# Reshaping a nanobody around an exposed isoleucine

A lone isoleucine stood out on the target, a greasy side chain on a helix otherwise rich in arginines and acids. That helix, the turn after it and a neighboring helix and loop formed the site studied here. The target was a pyridoxamine 5'-phosphate oxidase N-terminal domain-containing protein from unclassified Chloroflexota, and the binder was a 115-residue nanobody. All structures and outcomes below came from computation, and no affinity was measured.

Target sequence: MVQRATALSERARRFLLEPRGAVLGTLNPDRSPHLTVIWYELREDEIVFNTTASRVKARNLSRDPRASILVGDMSIYVRIDGRGREVASGGDALEDIRRLAIRYDGPEAAERQVREVWSKQDRVTYALSIERVYEYGLE

Starting nanobody: QVQLVESGGGLVQAGGSLRLSCAASGFTVEYYLMAWYRQAPGKEREWVAAIFPGGSRTKYADSVKGRFTISRDNAKNTVYLQMNSLKPEDTAVYYCYVLLSGDYWGQGTQVTVSA

Structure prediction before any mutation:
Amino acid sequence: MVQRATALSERARRFLLEPRGAVLGTLNPDRSPHLTVIWYELREDEIVFNTTASRVKARNLSRDPRASILVGDMSIYVRIDGRGREVASGGDALEDIRRLAIRYDGPEAAERQVREVWSKQDRVTYALSIERVYEYGLE
Amino acid sequence: QVQLVESGGGLVQAGGSLRLSCAASGFTVEYYLMAWYRQAPGKEREWVAAIFPGGSRTKYADSVKGRFTISRDNAKNTVYLQMNSLKPEDTAVYYCYVLLSGDYWGQGTQVTVSA
């Protein structure tokens, strides 16, 4: 049974703490959906992710902040609808992608990517507010 | 409050073994990436091993692969580092690490491997 709420349940929080793949949906200028796979982190009561300022998802969010994140599969999932806002750039955003990389790939891979790739990019960090939550299969 | 307390360090002869423990409080070890780092005198702190949340997925620095094993006991909220075939080059202060909203470190435990 799909459960709808305005806040994450404790089960959903535990589910999201694991480094799972996530699909981010944003709105293109013509209102069509733009879907990408992202790394995310649950930070207090927001979902944090990182990208470059020039990517479609970042340009979409700067124009229309409405976004959704789906984590899971057909058996178990959490979907969050909310609004994305930029919360970091420069060195702070670089630190955020480093932490995401540790979470998903471990400290060695994260250090290498920071040194070789991400330190040379215009990274930005977004936070998605948690406005509607749909939970399935978590019990 | 988040707390990491390492134990099990000491003096051991080359070829010997030690098991380090990291007792955690203020969070549940099962849900977060946990790792061991070490720092030898005059060197920068270096990563040694990591254990990922949710399961038994692990990664190791090349210098310790096949000799060290990281593990987790969720019931005791404790992470371990089993160190076998120790070498003098393994001499260092070993630090437990957790990635939460920030980086958290224990105070460290000294491991000394004599030739």

Residues are numbered sequentially along each chain, without an antibody numbering scheme. The isoleucine was target I102, and the binder's L33 and L99 both lay against it. Binder CDR1 also reached target R14 and L17, CDR2 met P19 and the stretch from Y104 to G106, and CDR3 ran along the arginine-rich helix. Each mutant was built from the best design so far, called the template, and compared with it. Mutations always refer to the binder.

## The aromatic residues of CDR2 and CDR1

According to the prediction, F52H in CDR2 made the binder far worse at holding the target. The phenylalanine had rested against target D105 and G106, whereas the histidine mutant could not be placed with confidence. Glycine leaves the backbone open to a flat ring, and a smaller, more polar ring probably covered that surface poorly.

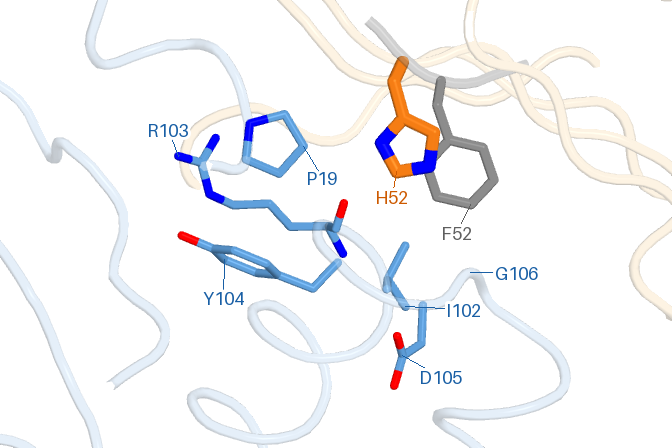
F52H near target D105 and G106, with the old side chain in gray, the new one in orange and target residues in blue. Only one of the repeated predictions is pictured each time, with dashes for its possible hydrogen bonds; a bond that most other predictions lack is treated as absent in the text.

The predicted binding call for Y31N with A50G was a large loss. In CDR1, Y31 had leaned on target R14 and L17, while A50 in CDR2 had only grazed target P107. The mutant had no reliable pose. Both mutations removed nonpolar surface, and their shares of the damage could not be separated.

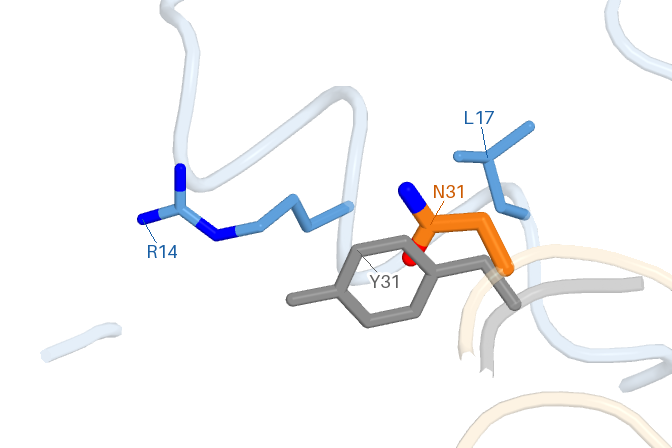
Y31N beside target R14 and L17.

## The CDR3 salt bridge and the flanking contacts

When D103E was introduced into CDR3, predicted binding improved. Both acids formed a salt bridge with target R98 and sat near the like charge of target E95, and binder L99 actually lost its packing against target R99. The contacts therefore did not explain the gain, although glutamate's extra methylene may have eased the geometry of the bridge. This mutant became the template.

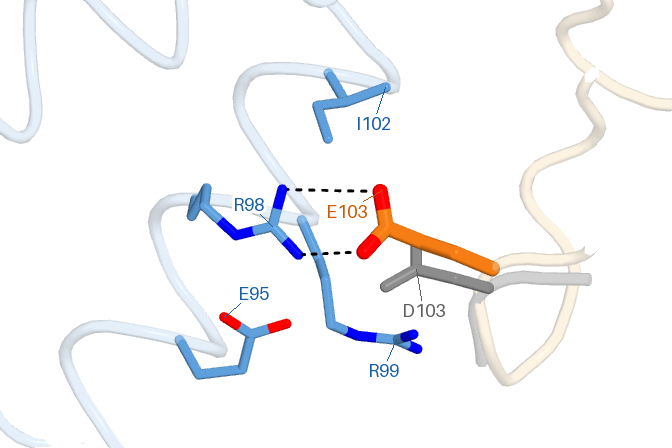
D103E among target E95, R98, R99 and I102.

The modelled effect of R57W in CDR2 was a reduction in binding. Arginine had donated a hydrogen bond to the backbone of target Y104, while tryptophan merely brushed that residue. A long, flexible donor seemed to suit this spot better than a rigid ring.

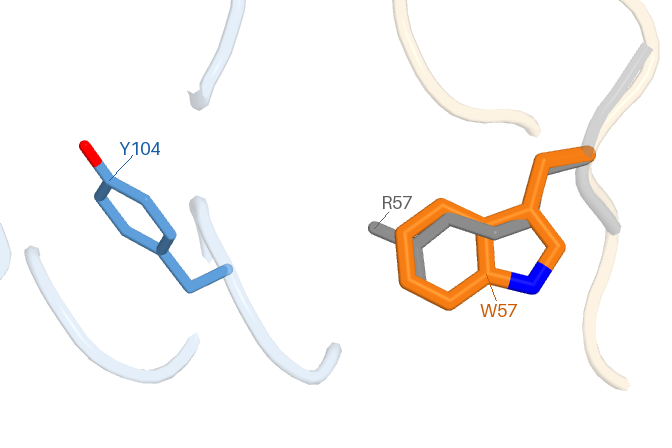
R57W next to target Y104.

The computed verdict on Y32F with E103D was greatly reduced binding. Binder Y32 had packed against target L17 and E103 had paired with target R98, but the mutant found no dependable placement. Because E103D restored the original aspartate, this sequence differed from the starting nanobody only by Y32F. That suggested the tyrosine hydroxyl mattered, although no hydrogen bond to the target accounted for it.

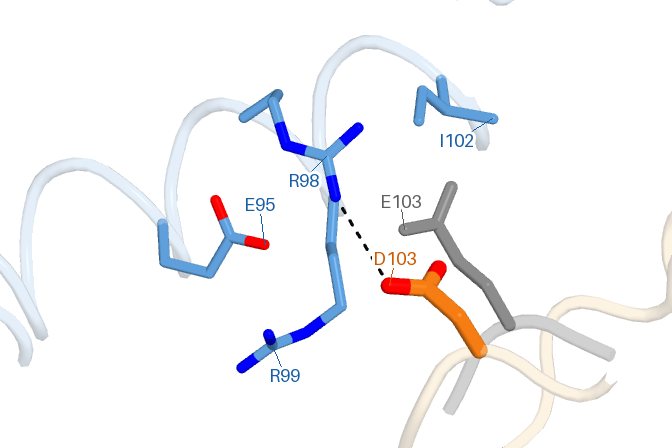
E103D facing target E95, R98 and R99.

Y31T in CDR1 was predicted to weaken the binder's hold. The tyrosine had spanned target R14 and L17, whereas threonine kept only a faint touch on L17. An aromatic ring can lie along both an arginine and a leucine, and the short replacement apparently lacked the reach.

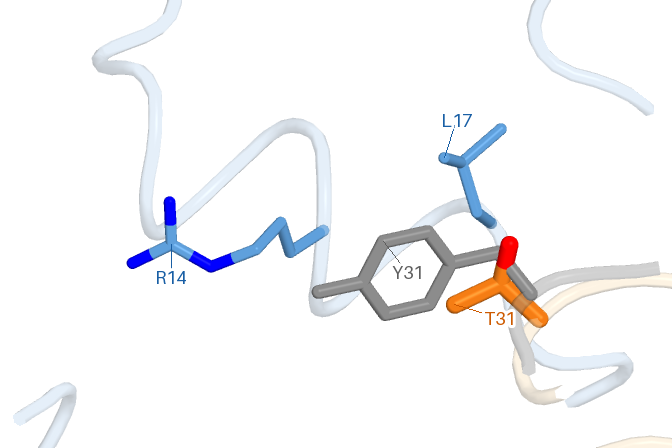
Y31T beside target R14 and L17.

For G102K with E103D, both in CDR3, the prediction was a loss. Lysine, like the glycine before it, scarcely met target R99. Aspartate bridged to both R98 and R99 of the target and remained close to E95, so an additional salt bridge did not guarantee a better design. Undoing the earlier gain and bringing a positive charge toward arginines were both plausible costs.

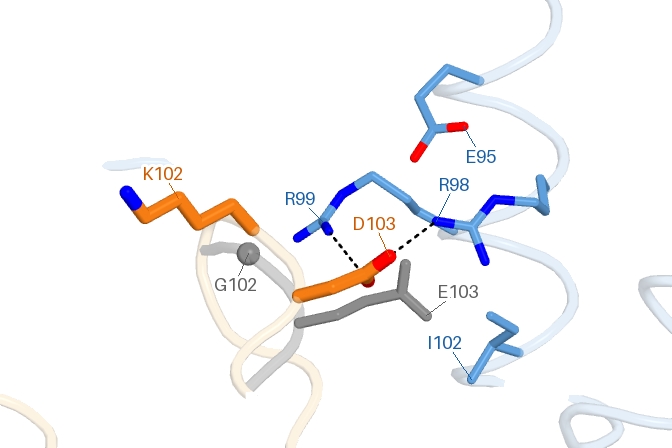
G102K and E103D near target E95, R98 and R99.

## The surface around target I102 and the adjoining turn

With Y32L and L33F introduced into CDR1, predicted binding declined steeply. In the template, Y32 had contacted target L17 and L33 had contacted target I102. The mutant gave no trustworthy pose. Both new residues were hydrophobic, so shape may have been at fault, or the renewed loss of the tyrosine hydroxyl.

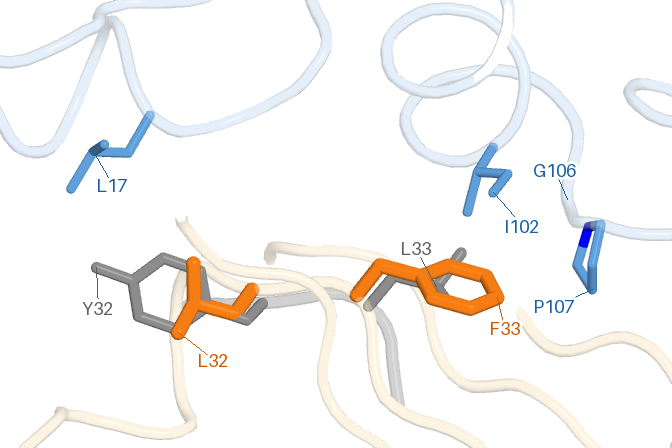
Y32L and L33F with target L17, I102 and P107.

The computed effect of A50G with L99N was a large reduction in binding. Binder A50 had made only glancing contact with target P107, but L99 in CDR3 had nestled against target I102 and R103. The model could not settle on a complex. A polar amide would be a poor partner for isoleucine, though the added glycine might also have loosened CDR2.

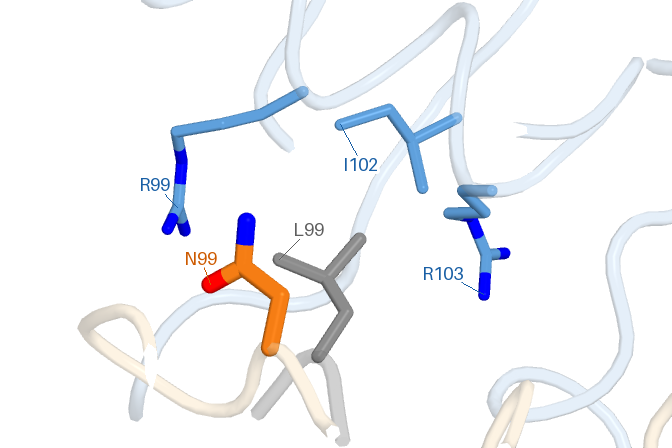
L99N near target R99, I102 and R103, with the mutant laid onto the template's pose.

The predicted verdict on K59R in CDR2 was reduced binding. Lysine had hydrogen-bonded to the backbone of target D105, and the arginine mutant had no well-defined pose. Since the charge was preserved, the compact tip of lysine probably fitted where a broad guanidinium group did not.

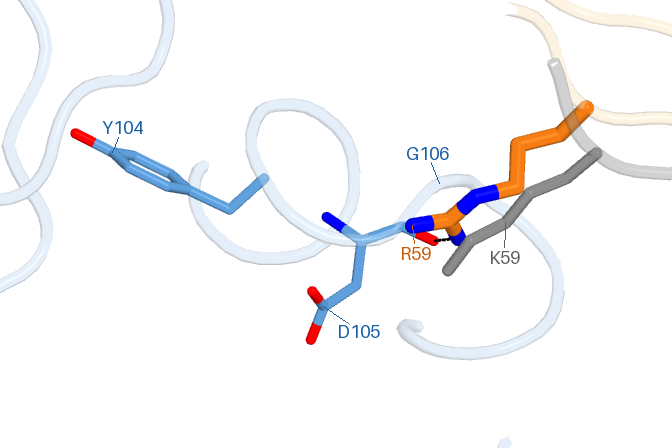
K59R beside target Y104, D105 and G106.

## The rim and center of the interface

According to the model, P53T with S101Y left the binder worse at holding the target. In CDR2, proline had packed against target P19, while threonine only skimmed L17, E18 and P19. In CDR3, tyrosine retained the backbone hydrogen bond to target R99 and added packing on target R43. That new contact was not enough, perhaps because position 53 lost its firm seat or because the tyrosine was too bulky.

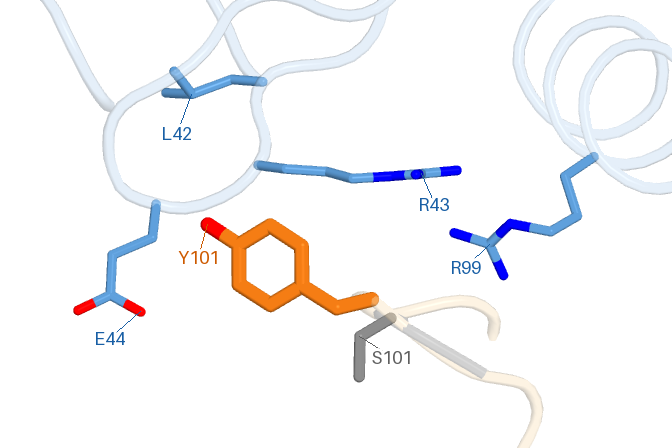
S101Y near target R43 and R99.

The predicted call for F52E with R57Y was a heavy loss. These CDR2 mutations removed both the ring over target D105 and G106 and the arginine bonded to the Y104 backbone, and no credible pose remained. Each position had already suffered when changed alone. Glutamate may also have been repelled by target D105.

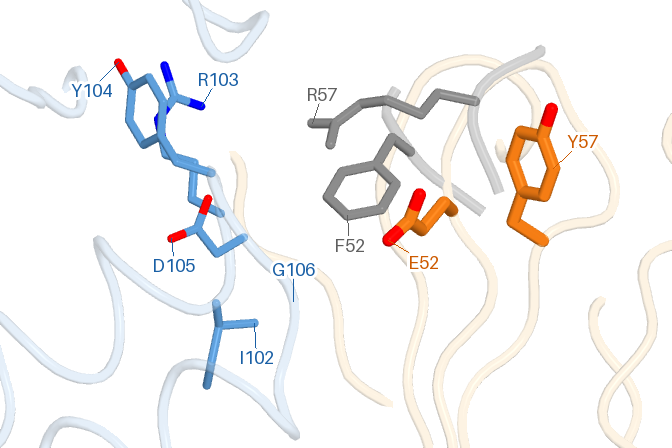
F52E and R57Y along target Y104, D105 and G106.

When A50V and L99F entered the template, modelled binding fell sharply. The alanine had sat at the edge of target P107 and the leucine against target I102 and R103, and the mutant could not be positioned reliably. Both replacements were larger, so crowding at either site was a reasonable guess.

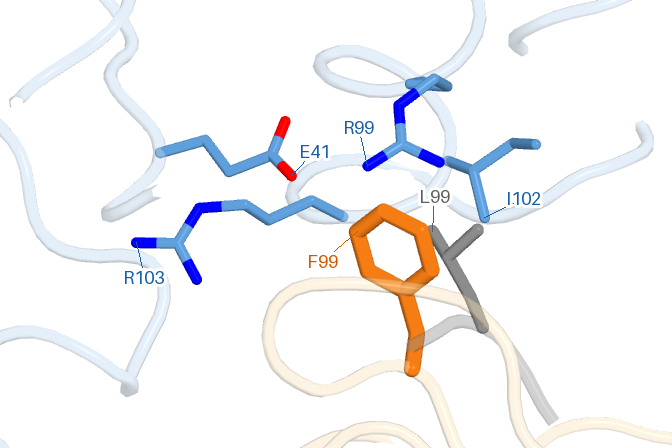
L99F among target E41, R99, I102 and R103.

The predicted effect of M34S with P53F was an improvement in binding. Position 34 in CDR1 made no lasting contact with the target as either residue. At position 53, proline had packed only against target P19, whereas phenylalanine lay across L17, E18 and P19. Wider nonpolar coverage was the likelier explanation, but an indirect effect of M34S could not be excluded. Both mutations were carried into the template.

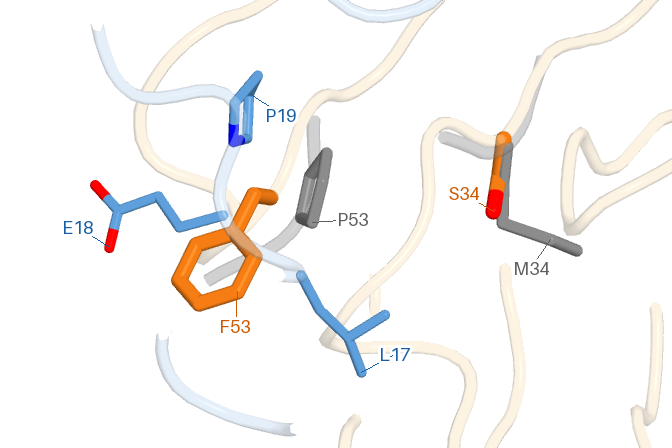
M34S and P53F, with target L17, E18 and P19.

The modelled verdict on F52K with L99Y was much weaker binding. In the new template, F52 covered target D105 and G106, and L99 touched target R99, I102 and R103. The mutant yielded no convincing complex. Lysine could in principle have paired with D105, but any such benefit seemed outweighed by losing the ring, enlarging position 99, or both.

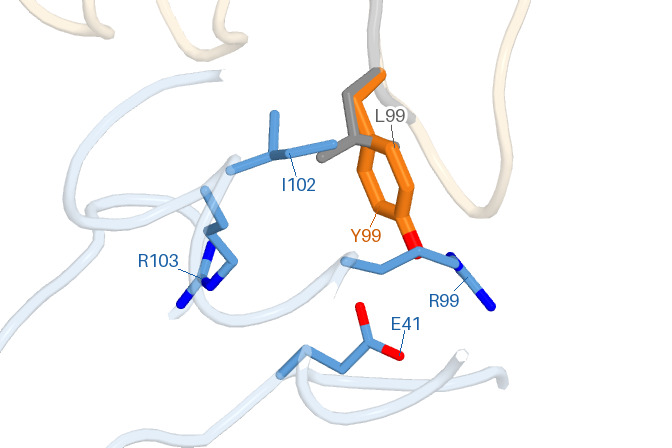
L99Y near target R99, I102 and R103, with the mutant superimposed on the template's pose.

F52Y alone was predicted to make the binder far worse at holding the target. One added hydroxyl turned the packing against target D105 and G106 into an uncertain pose. Together with the histidine result, this implied a snug site with little tolerance for a polar group on the ring.

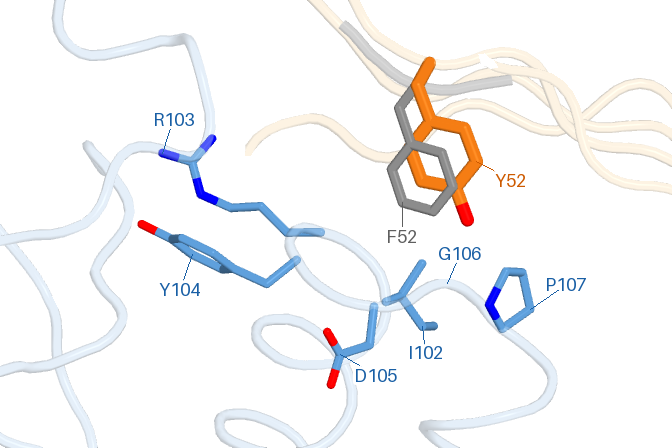
F52Y beside target D105, G106 and P107.

## The CDR3 loop and the CDR1 leucine

The computed binding call for S101T with G102E was a gain. Threonine kept serine's backbone hydrogen bond to target R99 and added packing against target R43, much as tyrosine had, but with far less bulk. Glutamate lightly touched target R99, where glycine had made no consistent contact in this template. Its negative charge may have suited the nearby arginines, although no salt bridge appeared. Neither mutation was tested alone, and the pair became part of the template.

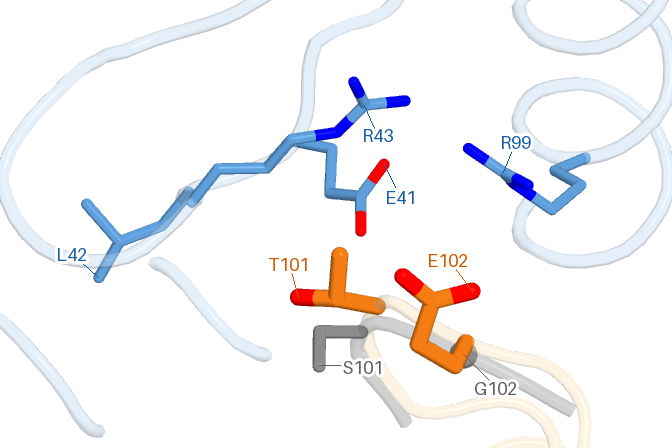
S101T and G102E near target R43 and R99.

When L33E and T101A were introduced, predicted binding dropped severely. Binder L33 had packed against target I102 and P107, and T101 had touched target R43 while bonding to R99 through its backbone. The mutant lacked a secure pose. Alanine could still offer that backbone, so a charge against two nonpolar residues was the stronger suspect, though the lost R43 contact may have contributed.

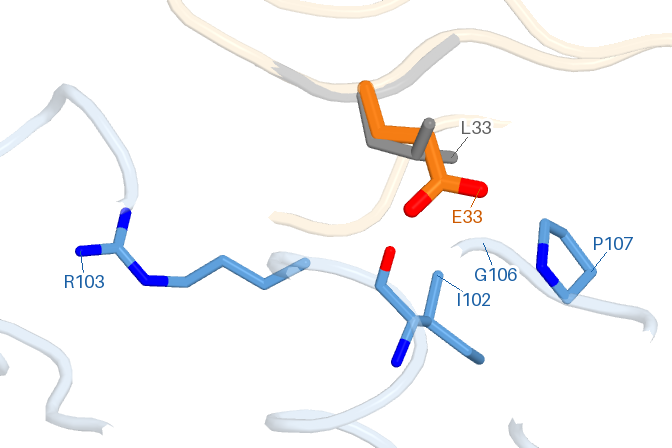
L33E near target I102 and P107, with the mutant overlaid on the template's pose.

## What the target wanted

The best design overall carried M34S, P53F, S101T, G102E and D103E. It was predicted to bind far better than the starting nanobody, and its interface was modelled with confidence.

Best design: QVQLVESGGGLVQAGGSLRLSCAASGFTVEYYLSAWYRQAPGKEREWVAAIFFGGSRTKYADSVKGRFTISRDNAKNTVYLQMNSLKPEDTAVYYCYVLLTEEYWGQGTQVTVSA

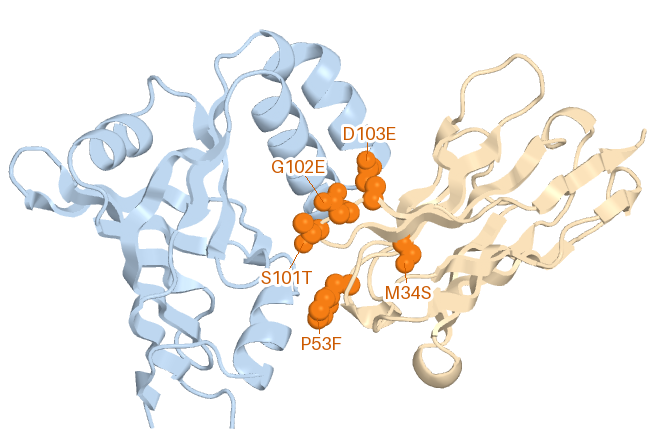
The whole final complex, with the target in pale blue, the binder in pale orange and side chains that differ from the start as orange spheres.

The predictions favored a closely fitted nonpolar center, with binder L33 and L99 around target I102 and binder F52 over target D105 and G106. Framework Y37 and W47 added packing on target P107, though neither was varied. Beside this center, the favored donors to the backbone of target Y104 and D105 were binder R57 and K59, respectively.

At the rim, the predictions favored aromatic cover from binder Y31, Y32 and F53 across target R14, L17, E18 and P19. Along the arginine-rich helix they favored a compact threonine at binder 101, touching target R43 and bonding to R99 through its backbone, followed by two glutamates, with E103 paired to target R98.

The changes to avoid, by these predictions, were polar replacements at binder 52, a short residue at 31 and the loss of R57 or K59. Every mutant that altered binder 32, 33, 50 or 99 also fared badly, though always with a second mutation present. Even swaps as mild as F52Y and K59R were predicted to weaken binding, so the favored route kept the center intact and adjusted its edges.